# Designing a minibinder against a PadR family regulator

A tyrosine on one of the target's helices lies among the phenylalanines and leucines of a 64-residue, three-helix minibinder. The target is a PadR family transcriptional regulator from Lachnospiraceae.

Target sequence: MGVKENIGKGTIELVLMSMLLEEDMYGYQLVQSISKLSNGVLSINTGAMYTSLYKLEEEGYITSISTKVKNRQIRIYYHLTDSGRDYREVLLSEYLELQKAMNCLLKIEKKE

Starting binder: EPSLSEKIEFFRRFLRRLRDARRAGEPLDDVAEDFERFAGDADDDEDFFFALDDPLADFLRRLR

Modelled complex:
């Protein structure tokens, strides 16, 4: 069990879209999935999450879907759109290039 | 410590602030930080998150 940390602002959108790759999720589900998949190392603040979700929807990368659940409750599910899948690939490519650069700076990866 | 009702009302204002800041081309960091400071550590409170979906649904409907 590592030290719990918030996801950095530069990667919040990439993480959220990655959670939505294979299924639609609602807000609590996103929070719990981030914690579970990172083995408790990372978390997301509620304000940061809903801010990022709002931006992503306004840009057309996700949509929100109102669904009735038990006891007449409304749940808001988020869905990754086709353009969101493309945008995620761009962000993922940029993240991987950054990680390669950081590995070199941190002397983890040898360059010739 | 704010009640659930107070947190829900603050969340409604938070959503309006996000919309207004976004339309004005302003950064959203301060809006997000203000909500987190007010709402506290609710990241494992399922009932809290479900309670936000009603105001969120209202907000999204008015946008569309």
């Amino acid at each position: 069990m590592g030290v719990k940390e918030n996801i950095g602002k530069g990667t919040i959108e990439l993480v959220l879209m990655s959670m939505l790759l294979e299924e639609d999720m609602y807000g609590y589900q996103l929070v719990q999935s981030i914690s579970k998949l990172s083995n408790g190392v990372l978390s997301i603040n509620t304000g940061a999450m809903y801010t990022s979700l709002y931006k992503l929807e306004e840009e057309g990368y996700i949509t929100s879907i109102s669904t009735k659940v038990k006891n007449r409750q409304i749940r808001i599910y988020y869905h990754l759109t086709d353009s969101g899948r493309d945008y995620r690939e761009v962000l993922l490519s940029e993240y991987l290039e950054l990680q390669k650069a950081m590995n070199c700076l941190l002397k983890i990866e040898k360059k010739e | 410590e704010p009640s659930l009702s107070e947190k829900i009302e603050f969340f409604r204002r938070f959503l309006r602030r996000l919309r207004d800041a976004r339309r004005a081309g302003e950064p959203l960091d301060d809006v997000a930080e203000d909500f987190e400071r007010f709402a506290g550590d609710a990241d494992d409170d399922e009932d809290f998150f479900f309670a936000l979906d009603d105001p969120l649904a209202d907000f999204l409907r008015r946008l569309r």

That tyrosine is Y50. Every structure and outcome here is computed, not measured. Each round edits the binder and is compared with the best design so far.

## Around the target's Y50 and R75

In the binder, F14 touches target G47 and Y50, D29 pairs with K9, E36 hydrogen-bonds to the T46 and G47 backbone, and F50 touches Y26 and R75. Should we adopt F14->V, D29->V, E36->D and F50->Y? No; predicted binding falls sharply. D36 keeps the backbone bonds, but V14 loses steady contact, V29 cannot form the salt bridge and Y50 of the binder only grazes the target. Any of these losses could contribute.

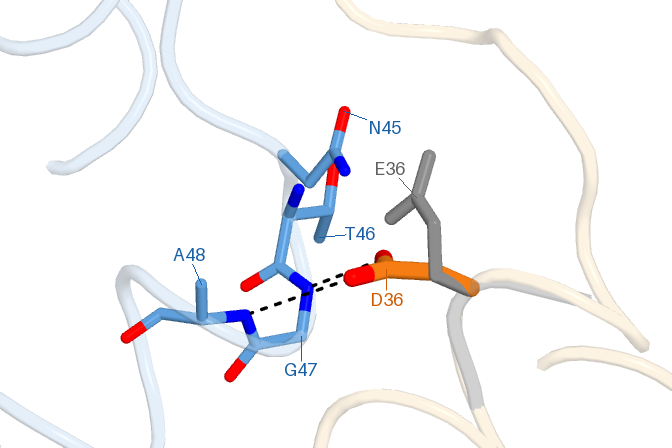
E36->D beside target N45, T46, G47 and A48, with the old side chain gray, the new orange and the target blue. The close-ups each come from a single predicted structure, whose polar contacts are dashed; a bond that most other predictions lack is treated as absent in the text.

What does F50->D alone, replacing the ring against target Y26 and R75, do to the complex? It strengthens it in the model, and we keep it. D50 forms a salt bridge with R75, which probably suits that positive charge better than a ring does. Binder D54 and A57 also reach target I74, although E33 loses its bridge to K9.

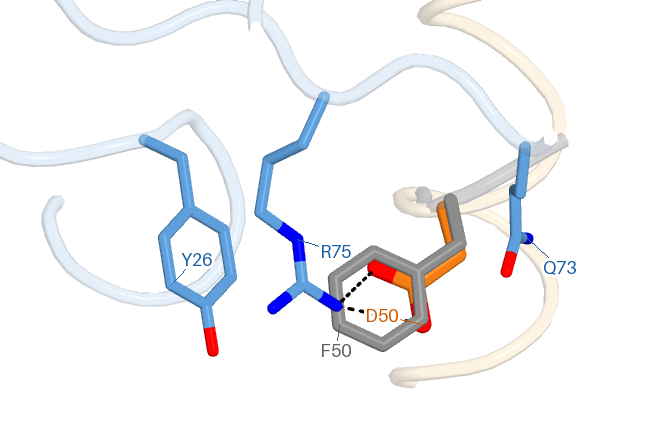
F50->D with target Y26, Q73 and R75.

Binder F11 rests on target Y50, L18 on T51 and Y54, and D53 on R75 and I76; R64 now has no steady partner. Will F11->N, L18->H, D53->N and R64->E make it bind worse? Yes, far worse by prediction, with no reliable pose. Making two greasy contacts polar may be responsible, but neither is tested alone.

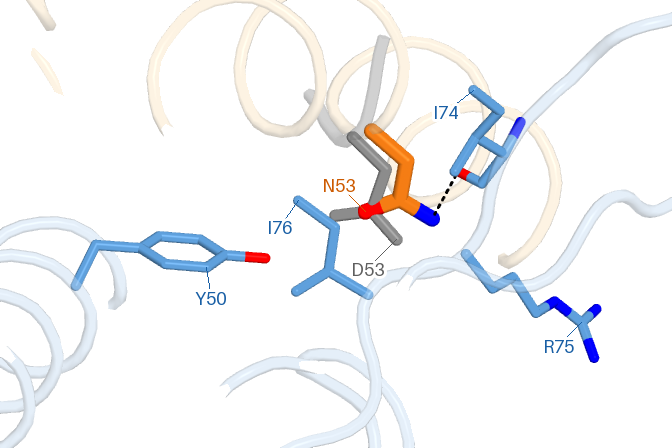
D53->N with target Y50, I74, R75 and I76.

## The rim and the helical face

Binder R22 pairs with target E58 and E59, D43 skims the V31 region, L56 touches Y50 and I76, and L60 grazes E57 and S64. Do we lose affinity with R22->Y, D43->R, L56->I and L60->H? No, we are predicted to gain it, and all four carry forward. Y22 lies against Y54 and E58, and I56 keeps leucine's partners. R43 touches V31 and hydrogen-bonds to Q32, S43 and N45, while H60 bonds to S64. These new bonds may outweigh the lost salt bridges, though no edit earns separate credit.

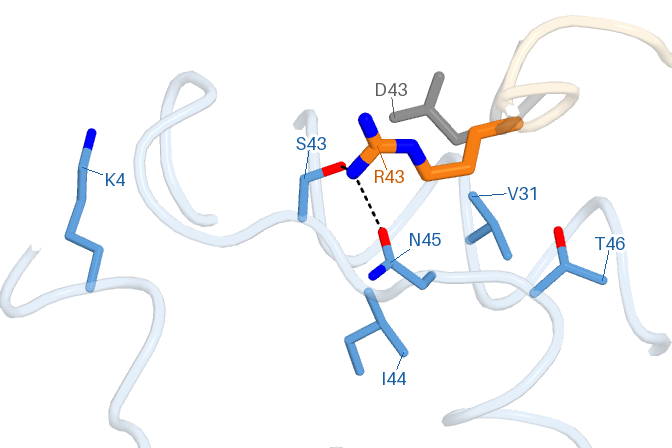
D43->R with target V31, S43, I44 and N45.

How do F11->M, L18->F, F35->T and E46->M affect the interaction, given that the old residues touch target Y50, T51 and Y54, T46, and Y28, respectively? They loosen it greatly in the prediction. F18 adds K55 and T35 gains hydrogen bonds, but M11 shifts to T46 and binder F14 also leaves Y50. Disturbed packing around that tyrosine may be the cost.

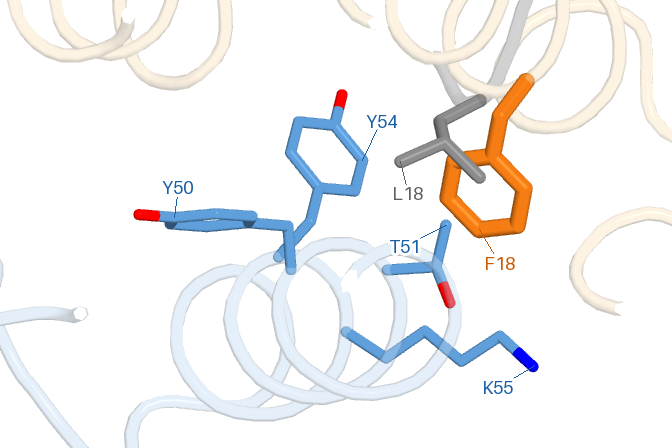
L18->F with target Y50, T51, Y54 and K55.

Binder F11 meets target Y50, while L18, L28 and A32 gather around T51. Are F11->V, L18->E, L28->Y and A32->T worth taking? No; they seem to undermine predicted binding severely, leaving no dependable pose. A charge and extra bulk could both disrupt this nonpolar cluster.

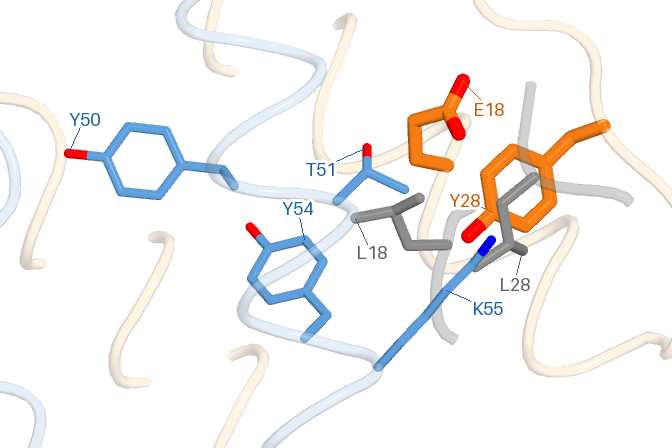
L28->Y and L18->E with target Y50, T51, Y54 and K55.

Binder Y22 touches target Y54 and E58, L28 touches T51, R43 bonds to S43 and N45, and F49 spans G27, Y28, V31, T46 and Y50. What do Y22->E, L28->R, R43->H and F49->M do to the complex's strength? The computed complex is much weaker. E22 puts like charge beside E58, R28 moves to Y54, H43 loses the hydrogen bonds and M49 misses G27 and V31. Each is a plausible penalty.

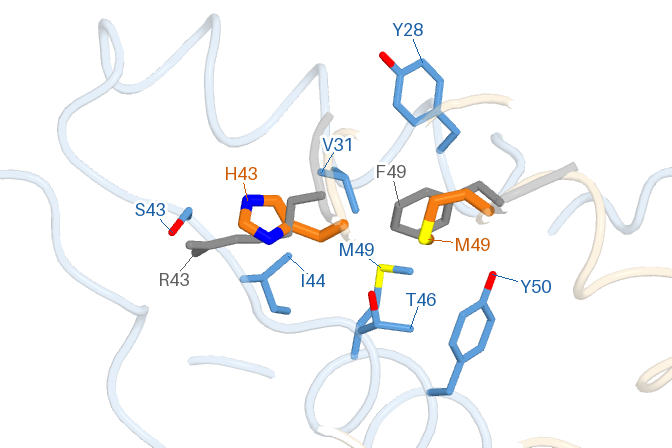
F49->M and R43->H with target Y28, V31, S43, T46 and Y50.

Binder R19 only brushes target Y54. Will R19->K bind worse? No, it is expected to bind about equally, and we retain arginine. Lysine is just as peripheral and keeps the charge, which probably explains the indifference.

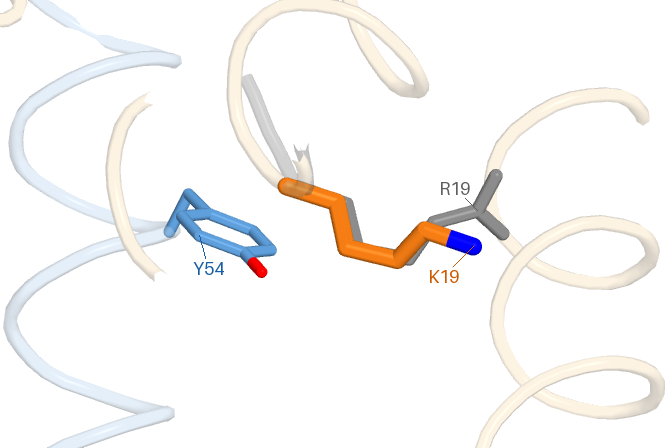
R19->K beside target Y54.

## The aromatic patch and its edges

Binder F11, F14 and F49 all touch target Y50, and D50 pairs with R75. Do F11->R, F14->V, F49->M and D50->V cost affinity? Yes, predicted affinity plunges, and the model finds no trustworthy pose. Removing the rings and the acid together probably strips away too much of the interface.

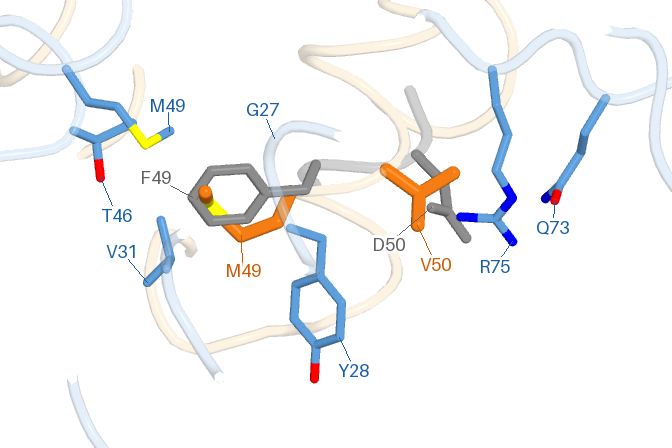
F49->M and D50->V with target Y28, V31, T46 and R75.

Binder Y22 lies on target Y54 and E58, D45 grazes Y28, F48 touches T46, and F49 sits between Y28 and Y50. What happens to the interaction with Y22->W, D45->E, F48->D and F49->D? It is predicted to loosen drastically, with no convincing pose. Adjacent acids are likely poor substitutes for packed rings, since charges resist leaving water.

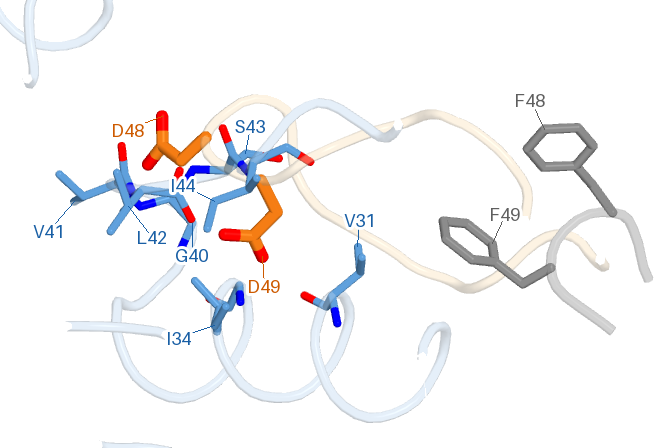
F49->D and F48->D, with the variant laid onto the earlier design's pose, near target V31, I34, S43 and I44.

Binder Y22 touches target Y54 and E58, E36 bonds to the T46 and G47 backbone, R43 to S43 and N45, and H60 to S64. Should Y22->R, E36->Q, R43->D and H60->R go forward? No; modelled binding is plainly weaker. R22 regains its salt bridges, Q36 keeps the backbone bonds and R60 adds a bridge to E57. Yet D43 makes only glancing contact, and binder D44 loses its bond to Q32, so the loop may matter more than the added charge pairs.

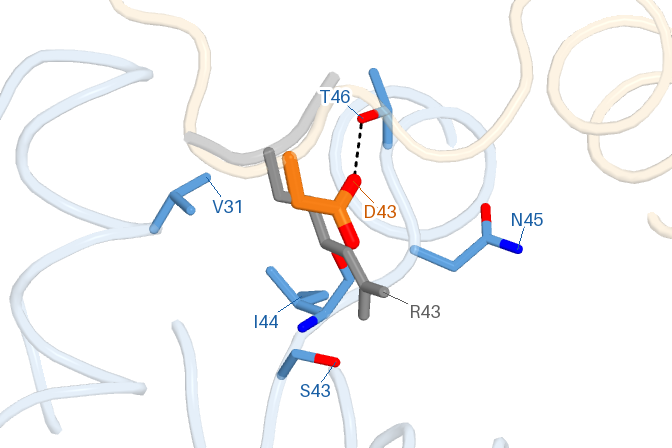
R43->D with target V31, S43, I44, N45 and T46.

What does R19->H, at that faint contact with target Y54, do to the complex? Nothing notable is predicted, so R19 stays. H19 does hydrogen-bond to Y54, but a bond at the edge may merely replace one with water.

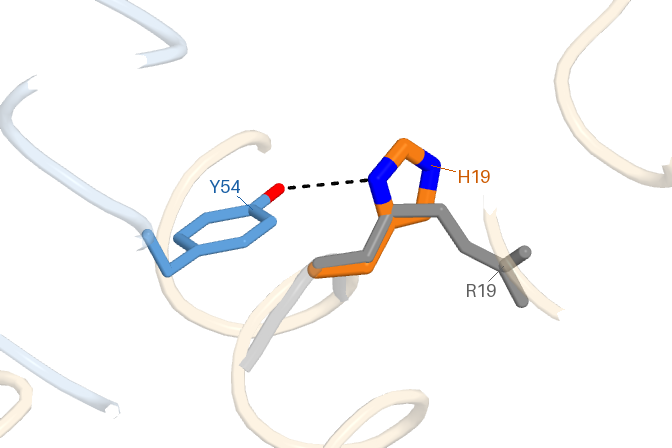
R19->H beside target Y54.

Binder Y22 meets target Y54 and E58, E36 bonds to the T46 and G47 backbone, E46 touches Y28, and I56 touches Y50 and I76. Is a variant with Y22->D, E36->L, E46->W and I56->M going to bind worse? Yes, much worse in the calculation, which yields no credible pose. Leucine's side chain cannot accept backbone hydrogen bonds, and aspartate may repel E58.

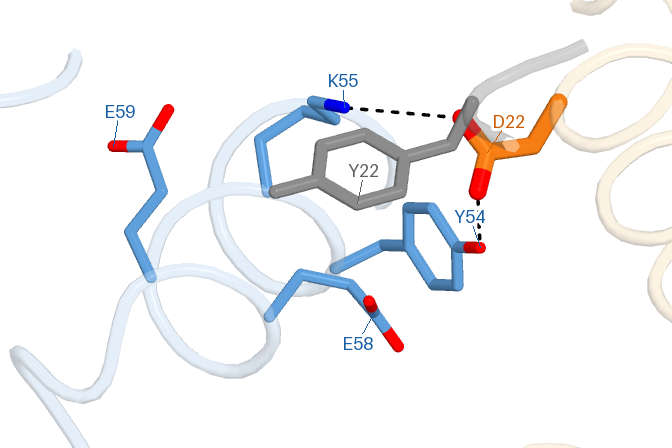
Y22->D with target Y54, K55, E58 and E59.

## Along the target's T46 to T51 stretch

Binder F14 covers target G47 and Y50. Do we lose affinity with F14->E alone? Yes, the predicted loss is large, and no pose can be trusted. Glycine leaves room for a broad ring beside the tyrosine; glutamate probably neither fills that space nor finds a charged partner.

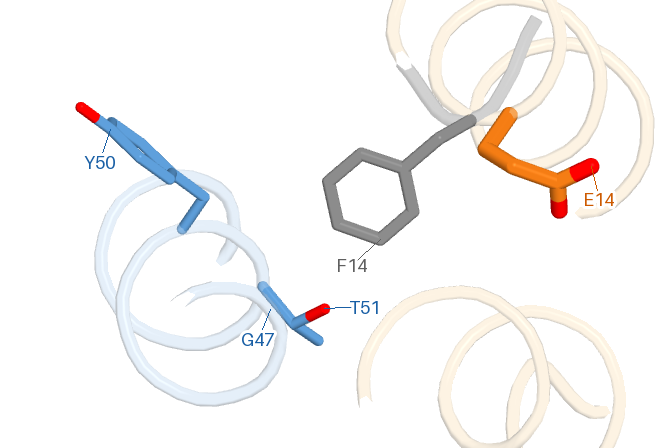
F14->E with target G47, Y50 and T51.

Binder A32 touches target T51. How does A32->G change the interaction? It holds about steady in the model, and alanine stays. G32 hardly reaches G47 and T51, while binder L28 picks up K55, so the methyl group seems dispensable.

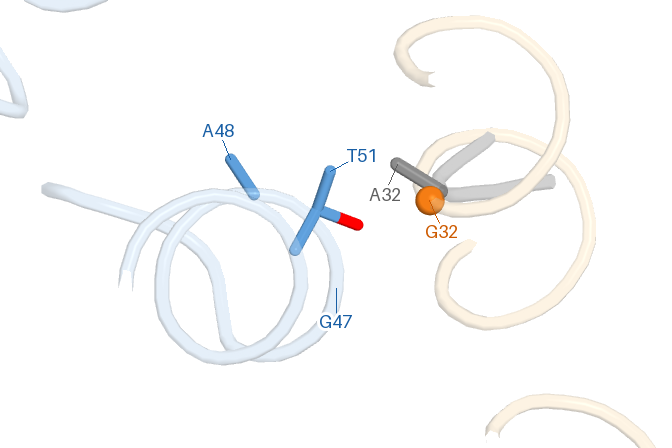
A32->G with target G47, A48 and T51.

Binder F49 reaches target G27, Y28, V31, T46 and Y50. Does F49->D alone deserve a place? No; it plainly reduces predicted binding. D49 retains only Y28, and binder E36 trades its T46 and G47 backbone bonds for A48. The ring probably both fills this hollow and helps seat its neighbours.

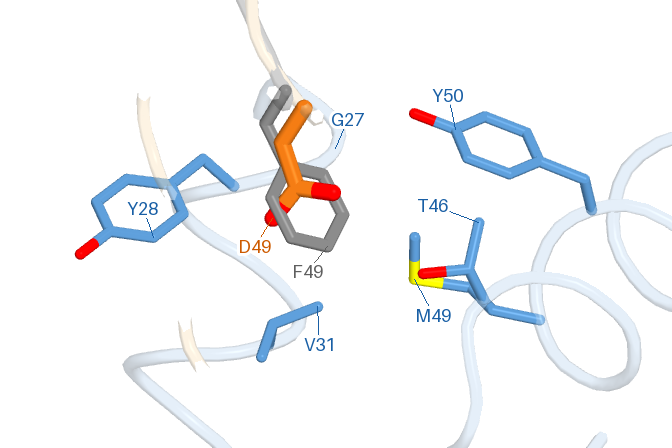
F49->D with target G27, Y28, V31, T46 and Y50.

## What the target wants

The best design overall carries F50->D, R22->Y, D43->R, L56->I and L60->H. It is predicted to bind far better than the start, with a confidently modelled interface.

Final binder: EPSLSEKIEFFRRFLRRLRDAYRAGEPLDDVAEDFERFAGDARDDEDFFDALDDPIADFHRRLR

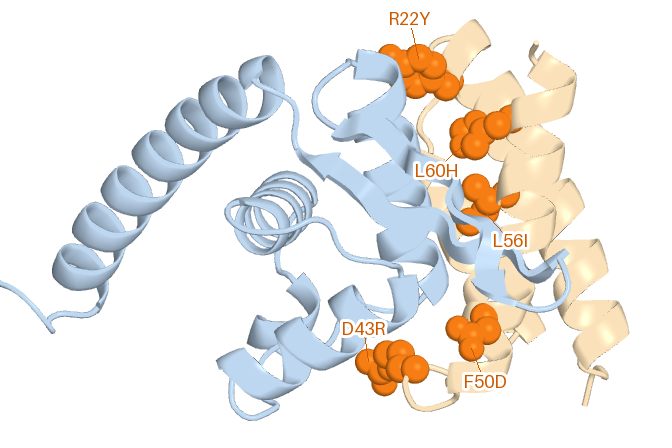
The final complex, target pale blue and binder pale orange, with side chains that differ from the start as orange spheres.

The predictions favor a nonpolar collar around target Y50, with rings at binder positions 14 and 49, and an acid at 50 facing target R75. Single edits support these choices.

Grouped edits suggest, less firmly, keeping binder F11, L18, L28, F48 and I56 for packing, a hydrogen-bond acceptor at 36 for the T46 and G47 backbone, and arginine at 43 for S43 and N45. Binder Y22 and H60 suit the rim, while positions 19 and 32 tolerate the swaps tried.

The predictions argue against acids in place of the core rings or beside target E58, and against assuming that an extra salt bridge or hydrogen bond must improve the design.